# Fitting a minibinder to ribulose-phosphate 3-epimerase

A tryptophan stood out in this site, on a strand near the start of the target chain, right beside an aspartate. The target was ribulose-phosphate 3-epimerase from Oligohymenophorea, possibly just one domain of it, and facing it was a 74-residue minibinder. All the structures and effects here came from a structure prediction model, and real binding may differ.

The target sequence: MGVDWLHLDVMDGHFVPNLTFGPPIIKCLTQRLQNRTFIDLHCMIQEPRKWIKDLSNAGGHQMTVHYESDIGNIEELSQMIRNAGMRPALALKPKTLIDHTLIEIFDKQLFDMILIMTVEPGFGGQKFMADMLPKVTQLRQRYPKIDIQLDGGVNCDNVISCYEAGANVIVSGSGIVNAKDPQQSINYMKECGCQHFKW

The starting binder: GPPRFPFEGADGEPRVLEMRKDLTIDEIADGLAEVFLSFKAGKAKSELILADTFDETSLMIYRILMKMFTLRPR

Modelled complex:
């Protein structure tokens, strides 16, 4: 058993006070991977529409934009991402509540995945916020088949709770890379998905 | 010699990252792709092995770039 997707955090210094990398570095990596893996771009970018073409050309398969960014017309944004050949996904910061506006957006099936952040975006090493899990349950109850992703402090100690809440896509960075046995951690977290997540 | 930075390995033991300044962007991309493909193939390696072959800047980039998803089989 191995990892499924490559999750890349793209930070522009405006949406969050941190910088990572952009299309040229992503393209260097994806050219070497040659479609052997799904490239999941978590875009912590203030003006995501400006970057759609470049991120697609860089080899992205999914573009996750933040609801709290300068998204403009969200229906148009979703369509622009799809037209560029990528899956559109929407991320919510911890403090963003799921209100009627968001429910209307999700009811229109504009996004193929919802990312619920379990830490504040922009910095590593933060603790998992278990109080975000009720959002996952609320979304799963209404949308039985949508992909729901969690990102931030997920590891072997909390992954069962993530699946039981209804998430089916787990981002784990330090929980794998810094583990005593990274392969055992991967195996465990995937086995937990089989046992504890139900469609 | 290159700068050295102590850190704690995945096993909890003290380790030292030695910064190698001669890596190109292409060499970094080659290394990151190889590591990810190993993780995808079920051959994940500990960070300790990587620290013996990368400088701290490359290791920081690796930590930032490398994430894993667990997707339940359909």
């Amino acid at each position: 058993m191995g990892v499924d997707w490559l999750h890349l955090d793209v930070m522009d210094g405006h949406f969050v006070p941190n910088l990572t990398f952009g299309p040229p570095i992503i393209k260097c990596l994806t050219q070497r991977l040659q479609n052997r893996t799904f490239i999941d771009l978590h875009c912590m970018i203030q003006e995501p529409r400006k970057w759609i073409k470049d991120l697609s050309n860089a080899g992205g398969h999914q573009m996750t934009v933040h609801y709290e960014s300068d998204i403009g017309n969200i229906e148009e944004l979703s369509q622009m991402i799809r037209n560029a050949g990528m899956r559109p996904a929407l991320a919510l910061k911890p403090k963003t509540l799921i209100d009627h506006t968001l429910i209307e957006i999700f009811d229109k099936q504009l996004f193929d995945m919802i990312l619920i952040m379990t830490v504040e975006p922009g910095f590593g090493g933060q603790k998992f916020m278990a109080d975000m899990l009720p959002k996952v349950t609320q979304l799963r109850q209404r949308y039985p088949k949508i992909d729901i992703q969690l990102d931030g402090g997920v590891n072997c100690d909390n992954v069962i709770s993530c699946y039981e809440a209804g998430a089916n896509v787990i981002v784990s960075g330090s929980g794998i890379v810094n583990a005593k046995d990274p392969q055992q951690s991967i195996n465990y977290m995937k086995e937990c998905g089989c046992q504890h997540f139900k469609w | 010699g290159p700068p050295r930075f102590p850190f704690e390995g995945a096993d909890g033991e003290p380790r030292v990252l030695e910064m190698r300044k001669d890596l190109t962007i292409d060499e970094i991309a080659d290394g990151l792709a190889e590591v990810f493909l190993s993780f995808k193939a079920g051959k994940a390696k500990s960070e300790l092995i990587l620290a013996d072959t990368f400088d701290e800047t490359s290791l920081m980039i690796y930590r930032i770039l490398m994430k894993m998803f667990t997707l339940r089989p359909r």

At the outset, the binder's first helix laid F36 against that tryptophan, W5, while its D26 and D30 formed salt bridges with target R32. Each variant was made from the best design so far, the incumbent, and compared with it.

## The strand beside the tryptophan

We begin on the binder's fourth strand with T70→S, which gave a much higher predicted affinity. Threonine had only grazed target D4, V169 and I170. Serine made backbone hydrogen bonds with D4 and W5, nestled against W5 and V171, and hydrogen-bonded to the backbone of I170. Farther off, binder F5, I25 and A29 gained contacts. Serine is threonine without its methyl group, so the smaller side chain probably let the strand settle between the target's strands. This variant became the incumbent.

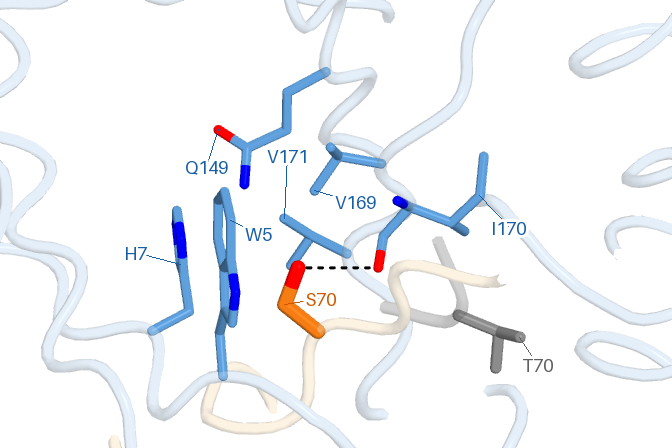
T70→S, with the old binder laid onto the new pose, the old side chain in gray, the new one in orange, and target residues including W5, I170 and V171 in blue. Dashes in these pictures mark polar contacts in a single prediction; the text follows the consensus of the predictions, so the two can differ.

At the same position, S70→Y made predicted affinity much lower. Where serine had paired with the target's backbone, tyrosine left the model unable to place the binder reliably. Taken with threonine, this suggested a space with room for only a very small side chain.

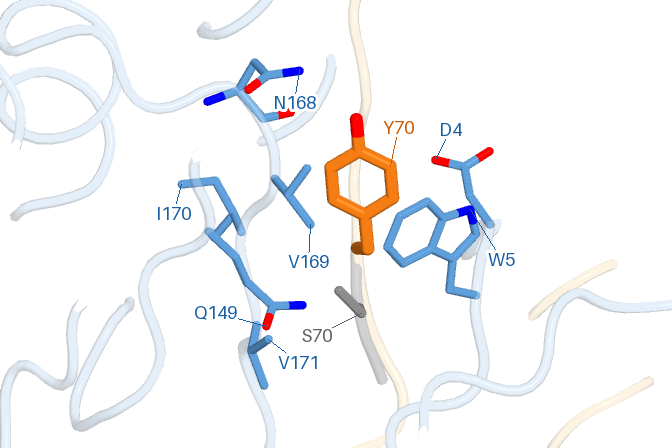
S70→Y among target D4, W5, Q149, I170 and V171.

## The loop after the first helix, and the second helix

With K43→N, in a binder loop, predicted affinity was about the same. Lysine and asparagine each hydrogen-bonded to target Q183 through their backbone, which may explain why the side chain mattered little. Binder A29 lost its contact with target L29, and the incumbent kept lysine.

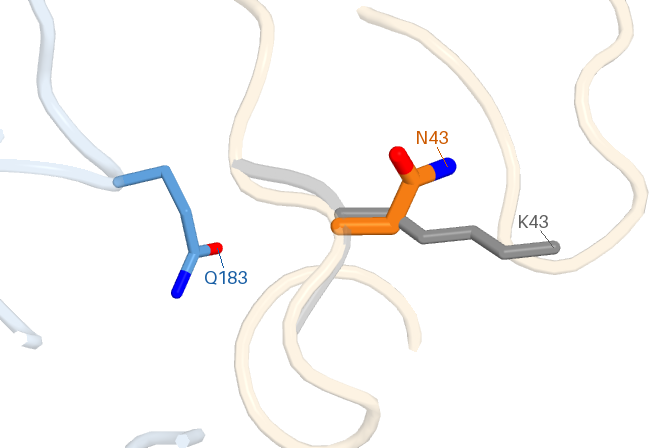
K43→N beside target Q183.

Next door, A44→G sent predicted affinity much lower. Alanine had rested against P182 and Q183 on a target helix and made backbone hydrogen bonds with Q183. Glycine hardly reached Q183, and new contacts from binder F39 to target P182 and I186 did not compensate. Losing the methyl group likely cost packing and loosened the loop.

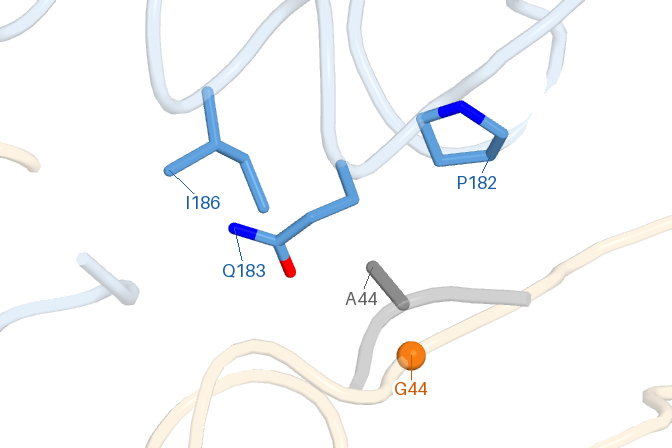
A44→G with target P182, Q183 and I186.

Predicted affinity was also much lower for I64→V, on the binder's second helix. Isoleucine had leaned on F21 in a target loop, and with valine no dependable arrangement emerged. Valine is just one carbon smaller, but that reach may have been needed to meet the aromatic ring.

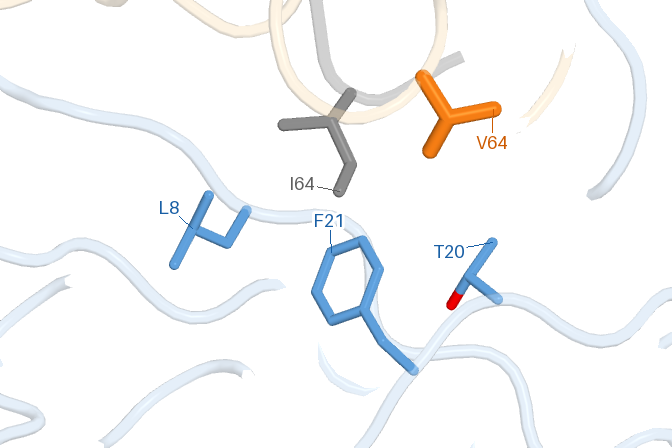
I64→V near target L8, T20 and F21.

Back in the binder loop, S46→D led to much lower predicted affinity. Serine had only brushed target P182, and the variant's placement was uncertain, so the contacts did not explain the result. An unwelcome negative charge near target D181 was one possibility.

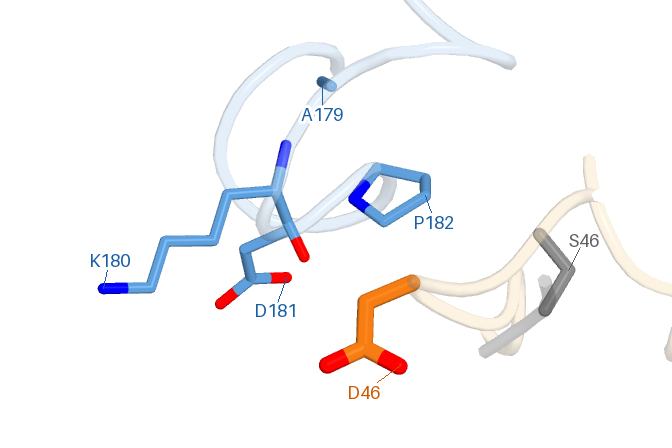
S46→D laid onto the earlier design's pose, near target K180, D181 and P182.

## The end of the fourth strand

R72→G, just past the binder's strand, left predicted affinity much lower. Arginine had lain along target D4, W5 and V169 and formed a salt bridge with D147. Glycine kept only the backbone hydrogen bond to D4, and binder S70 and P73 lost packing, although K67 gained some. Arginine seemed to suit this spot by offering both a long stem for packing and a positive tip for the acid.

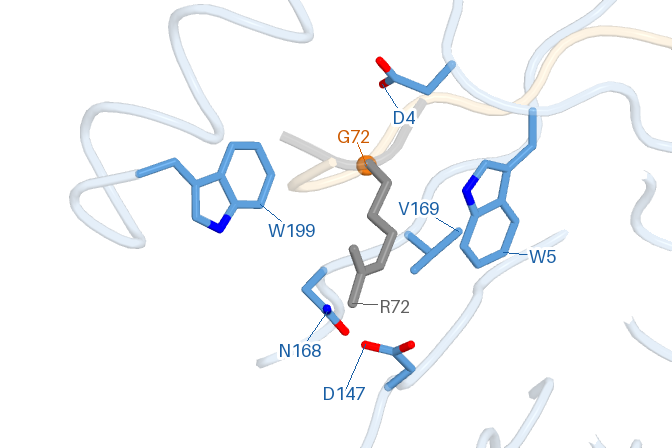
R72→G with target D4, W5, D147 and V169.

One residue earlier, L71→V came out much lower in predicted affinity. Leucine had fitted against target V3, M189 and K190 while its backbone paired with I170. Valine yielded no trustworthy complex. It generally suits strands, but was perhaps too short to fill this space.

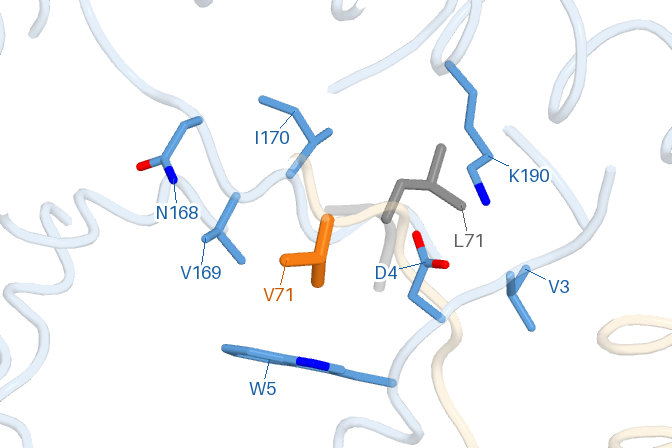
L71→V among target V3, W5, I170 and K190.

What about a larger residue, L71→Y? Predicted affinity was again much lower. Tyrosine kept the pairing with target I170, lay against Y163 and K190, and hydrogen-bonded to the backbone of K190. But it gave up V3 and M189, and binder I25, A29 and S70 each lost packing. With valine, it suggested that this position depended on leucine's particular size and shape.

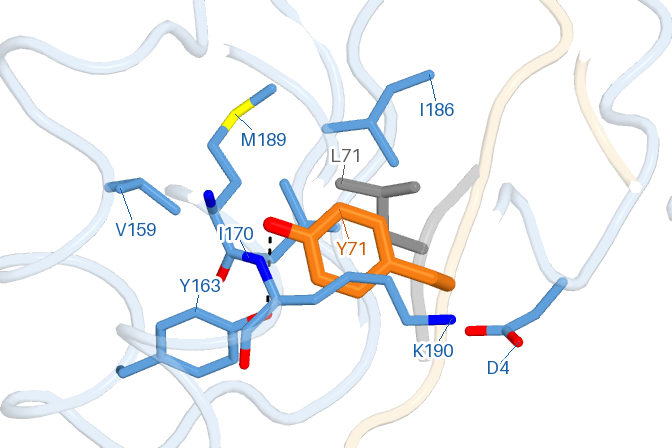
L71→Y with target Y163, I170, M189 and K190.

## Facing the target's helices

In the binder loop, A44→P produced a much lower predicted affinity. Alanine's snug fit at target P182 and Q183 gave way to a complex the model could not settle. Proline has no backbone NH to donate and restricts the chain's shape, and either could have disturbed the hydrogen bonding to Q183.

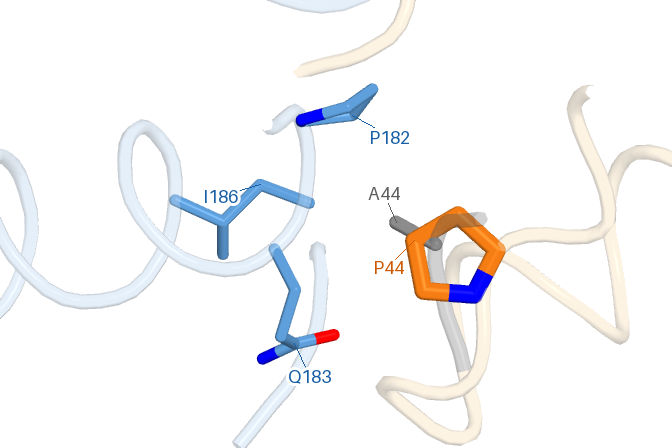
A44→P beside target P182, Q183 and I186.

For F69→S, on the binder's fourth strand, predicted affinity fell far below the incumbent's. Phenylalanine had covered target V3, I176 and V177, with its backbone bonded to S172. The serine variant could not be positioned with confidence, plausibly because a small polar group cannot cover such a hydrophobic patch.

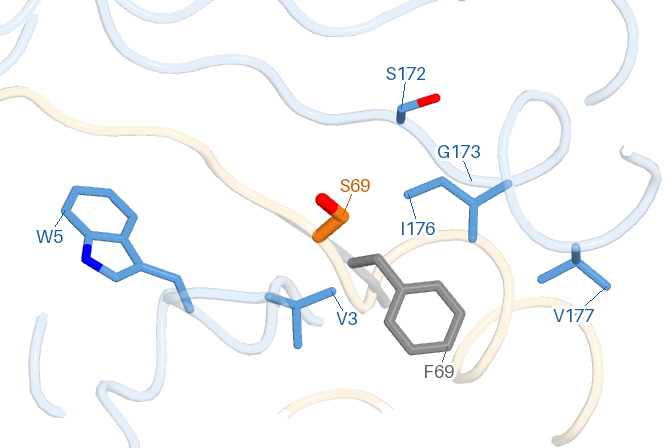
F69→S among target V3, S172, I176 and V177.

## The acidic patch

At the end of the binder's second helix, K67→H gave a higher predicted affinity. Lysine had formed salt bridges with target D9 and D151, whereas histidine only skimmed H7, D9, V171 and G173. Those contacts alone did not account for the gain. Perhaps stripping water from a charged lysine cost more than its salt bridges repaid, a penalty that a mostly neutral histidine would reduce. The incumbent now carried T70→S + K67→H.

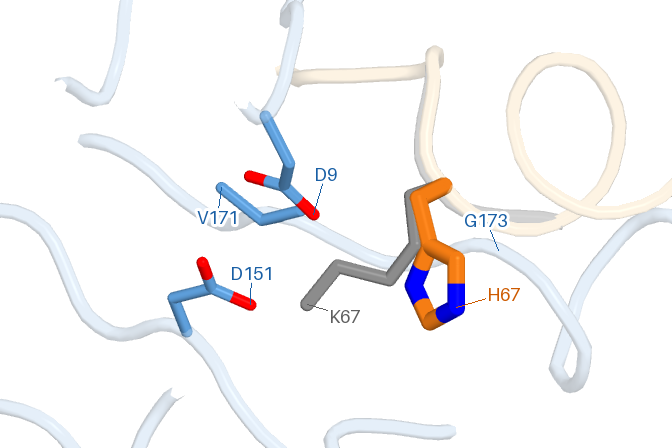
K67→H with target D9, D151, V171 and G173.

The neighboring mutation, M68→R, made predicted affinity much lower. Methionine, in the link between the binder's helix and strand, had touched target L6 and paired its backbone with H7. With arginine, the model found no convincing fit. Despite the acids nearby, a bulky charged group may have been hard to bury here.

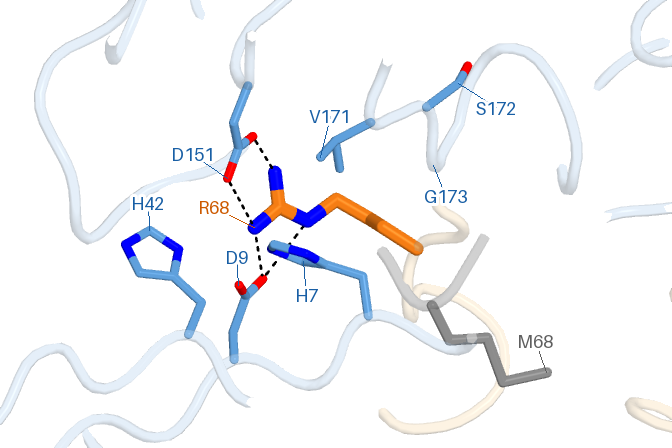
M68→R near target H7, D9, H42 and D151.

## The flanks of the interface

On the binder's first helix, D26→E left predicted affinity essentially unchanged. Aspartate had held target R32 through a salt bridge and a backbone hydrogen bond. The longer glutamate scarcely met R32, and binder A33 lost its contact with that arginine too. The link appeared dispensable, possibly because binder D30 also paired with R32. The incumbent kept aspartate.

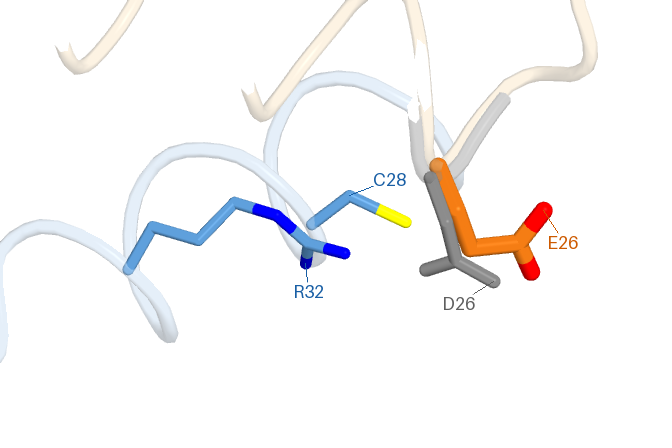
D26→E beside target C28 and R32.

With A44→S in the binder loop, predicted affinity was much lower. Alanine had sat closely against target P182 and Q183, and serine gave no reliable placement. Alongside glycine and proline, this pointed to a need for a small, nonpolar side chain on an ordinary backbone.

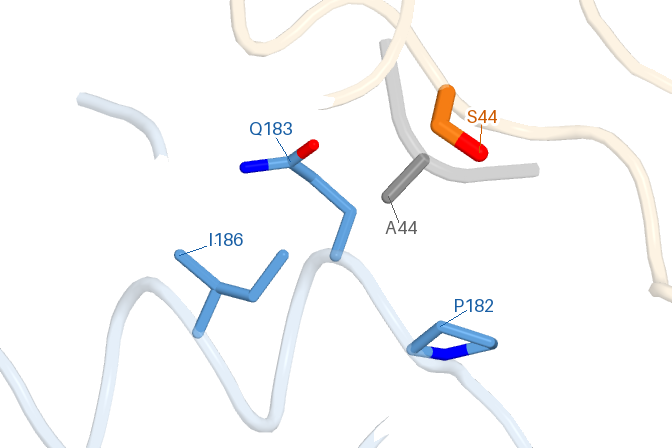
A44→S with target P182, Q183 and I186.

On the binder's first strand, F5→K resulted in much lower predicted affinity. Phenylalanine had rested on target V177, and with lysine the binder's position became uncertain. Trading a ring for a charge probably spoiled that hydrophobic contact, and may also have unsettled the binder's own fold.

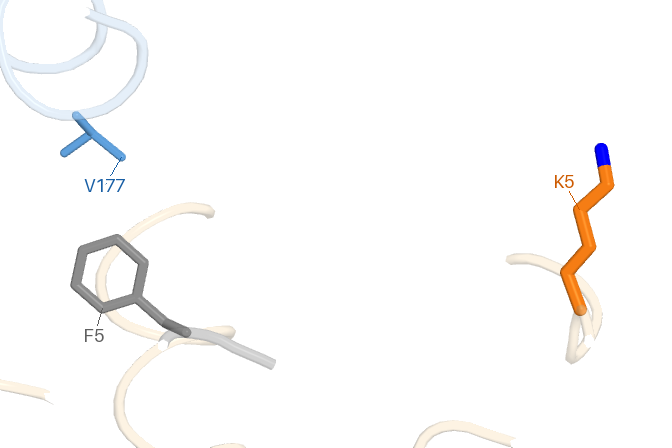
F5→K laid onto the earlier design's pose, beside target V177.

## The whole interface

The best design was T70→S + K67→H, with a confidently modelled interface and a much higher predicted affinity than the starting binder.

Its sequence: GPPRFPFEGADGEPRVLEMRKDLTIDEIADGLAEVFLSFKAGKAKSELILADTFDETSLMIYRILMHMFSLRPR

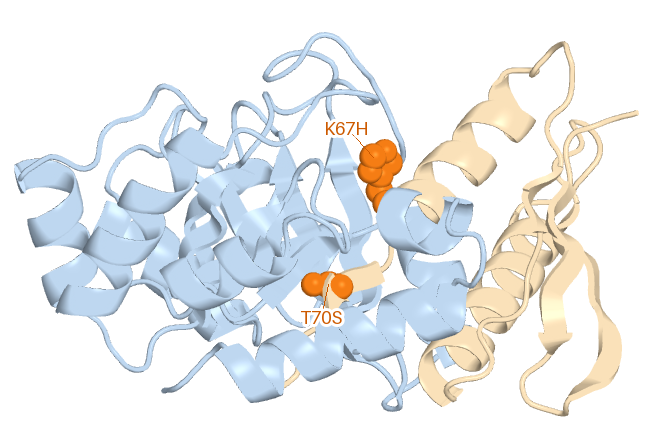
The final complex, with the target in pale blue, the binder in pale orange, and the side chains from T70→S + K67→H as orange spheres.

So what did this target want? Above all, the predictions favored a binder segment, residues 68 to 71, that paired its backbone with the target's strands. They favored a tiny serine at 70, flanked by hydrophobic M68, F69 and L71, and followed by a long, positive R72 reaching target D147. At 67, they preferred histidine to lysine, despite the lost salt bridges.

Around that segment, they favored alanine at binder position 44, isoleucine at 64 against target F21, and phenylalanine at 5 against target V177. Binder positions 26 and 43 each tolerated the polar replacement tried, while F36, L37 and F39 contributed packing but were never varied. The changes to avoid, by these predictions, were extra bulk at 70, reshaping 44 or 71, trimming 64, 69 or 72, and adding a positive charge at 5 or 68 or a negative one at 46.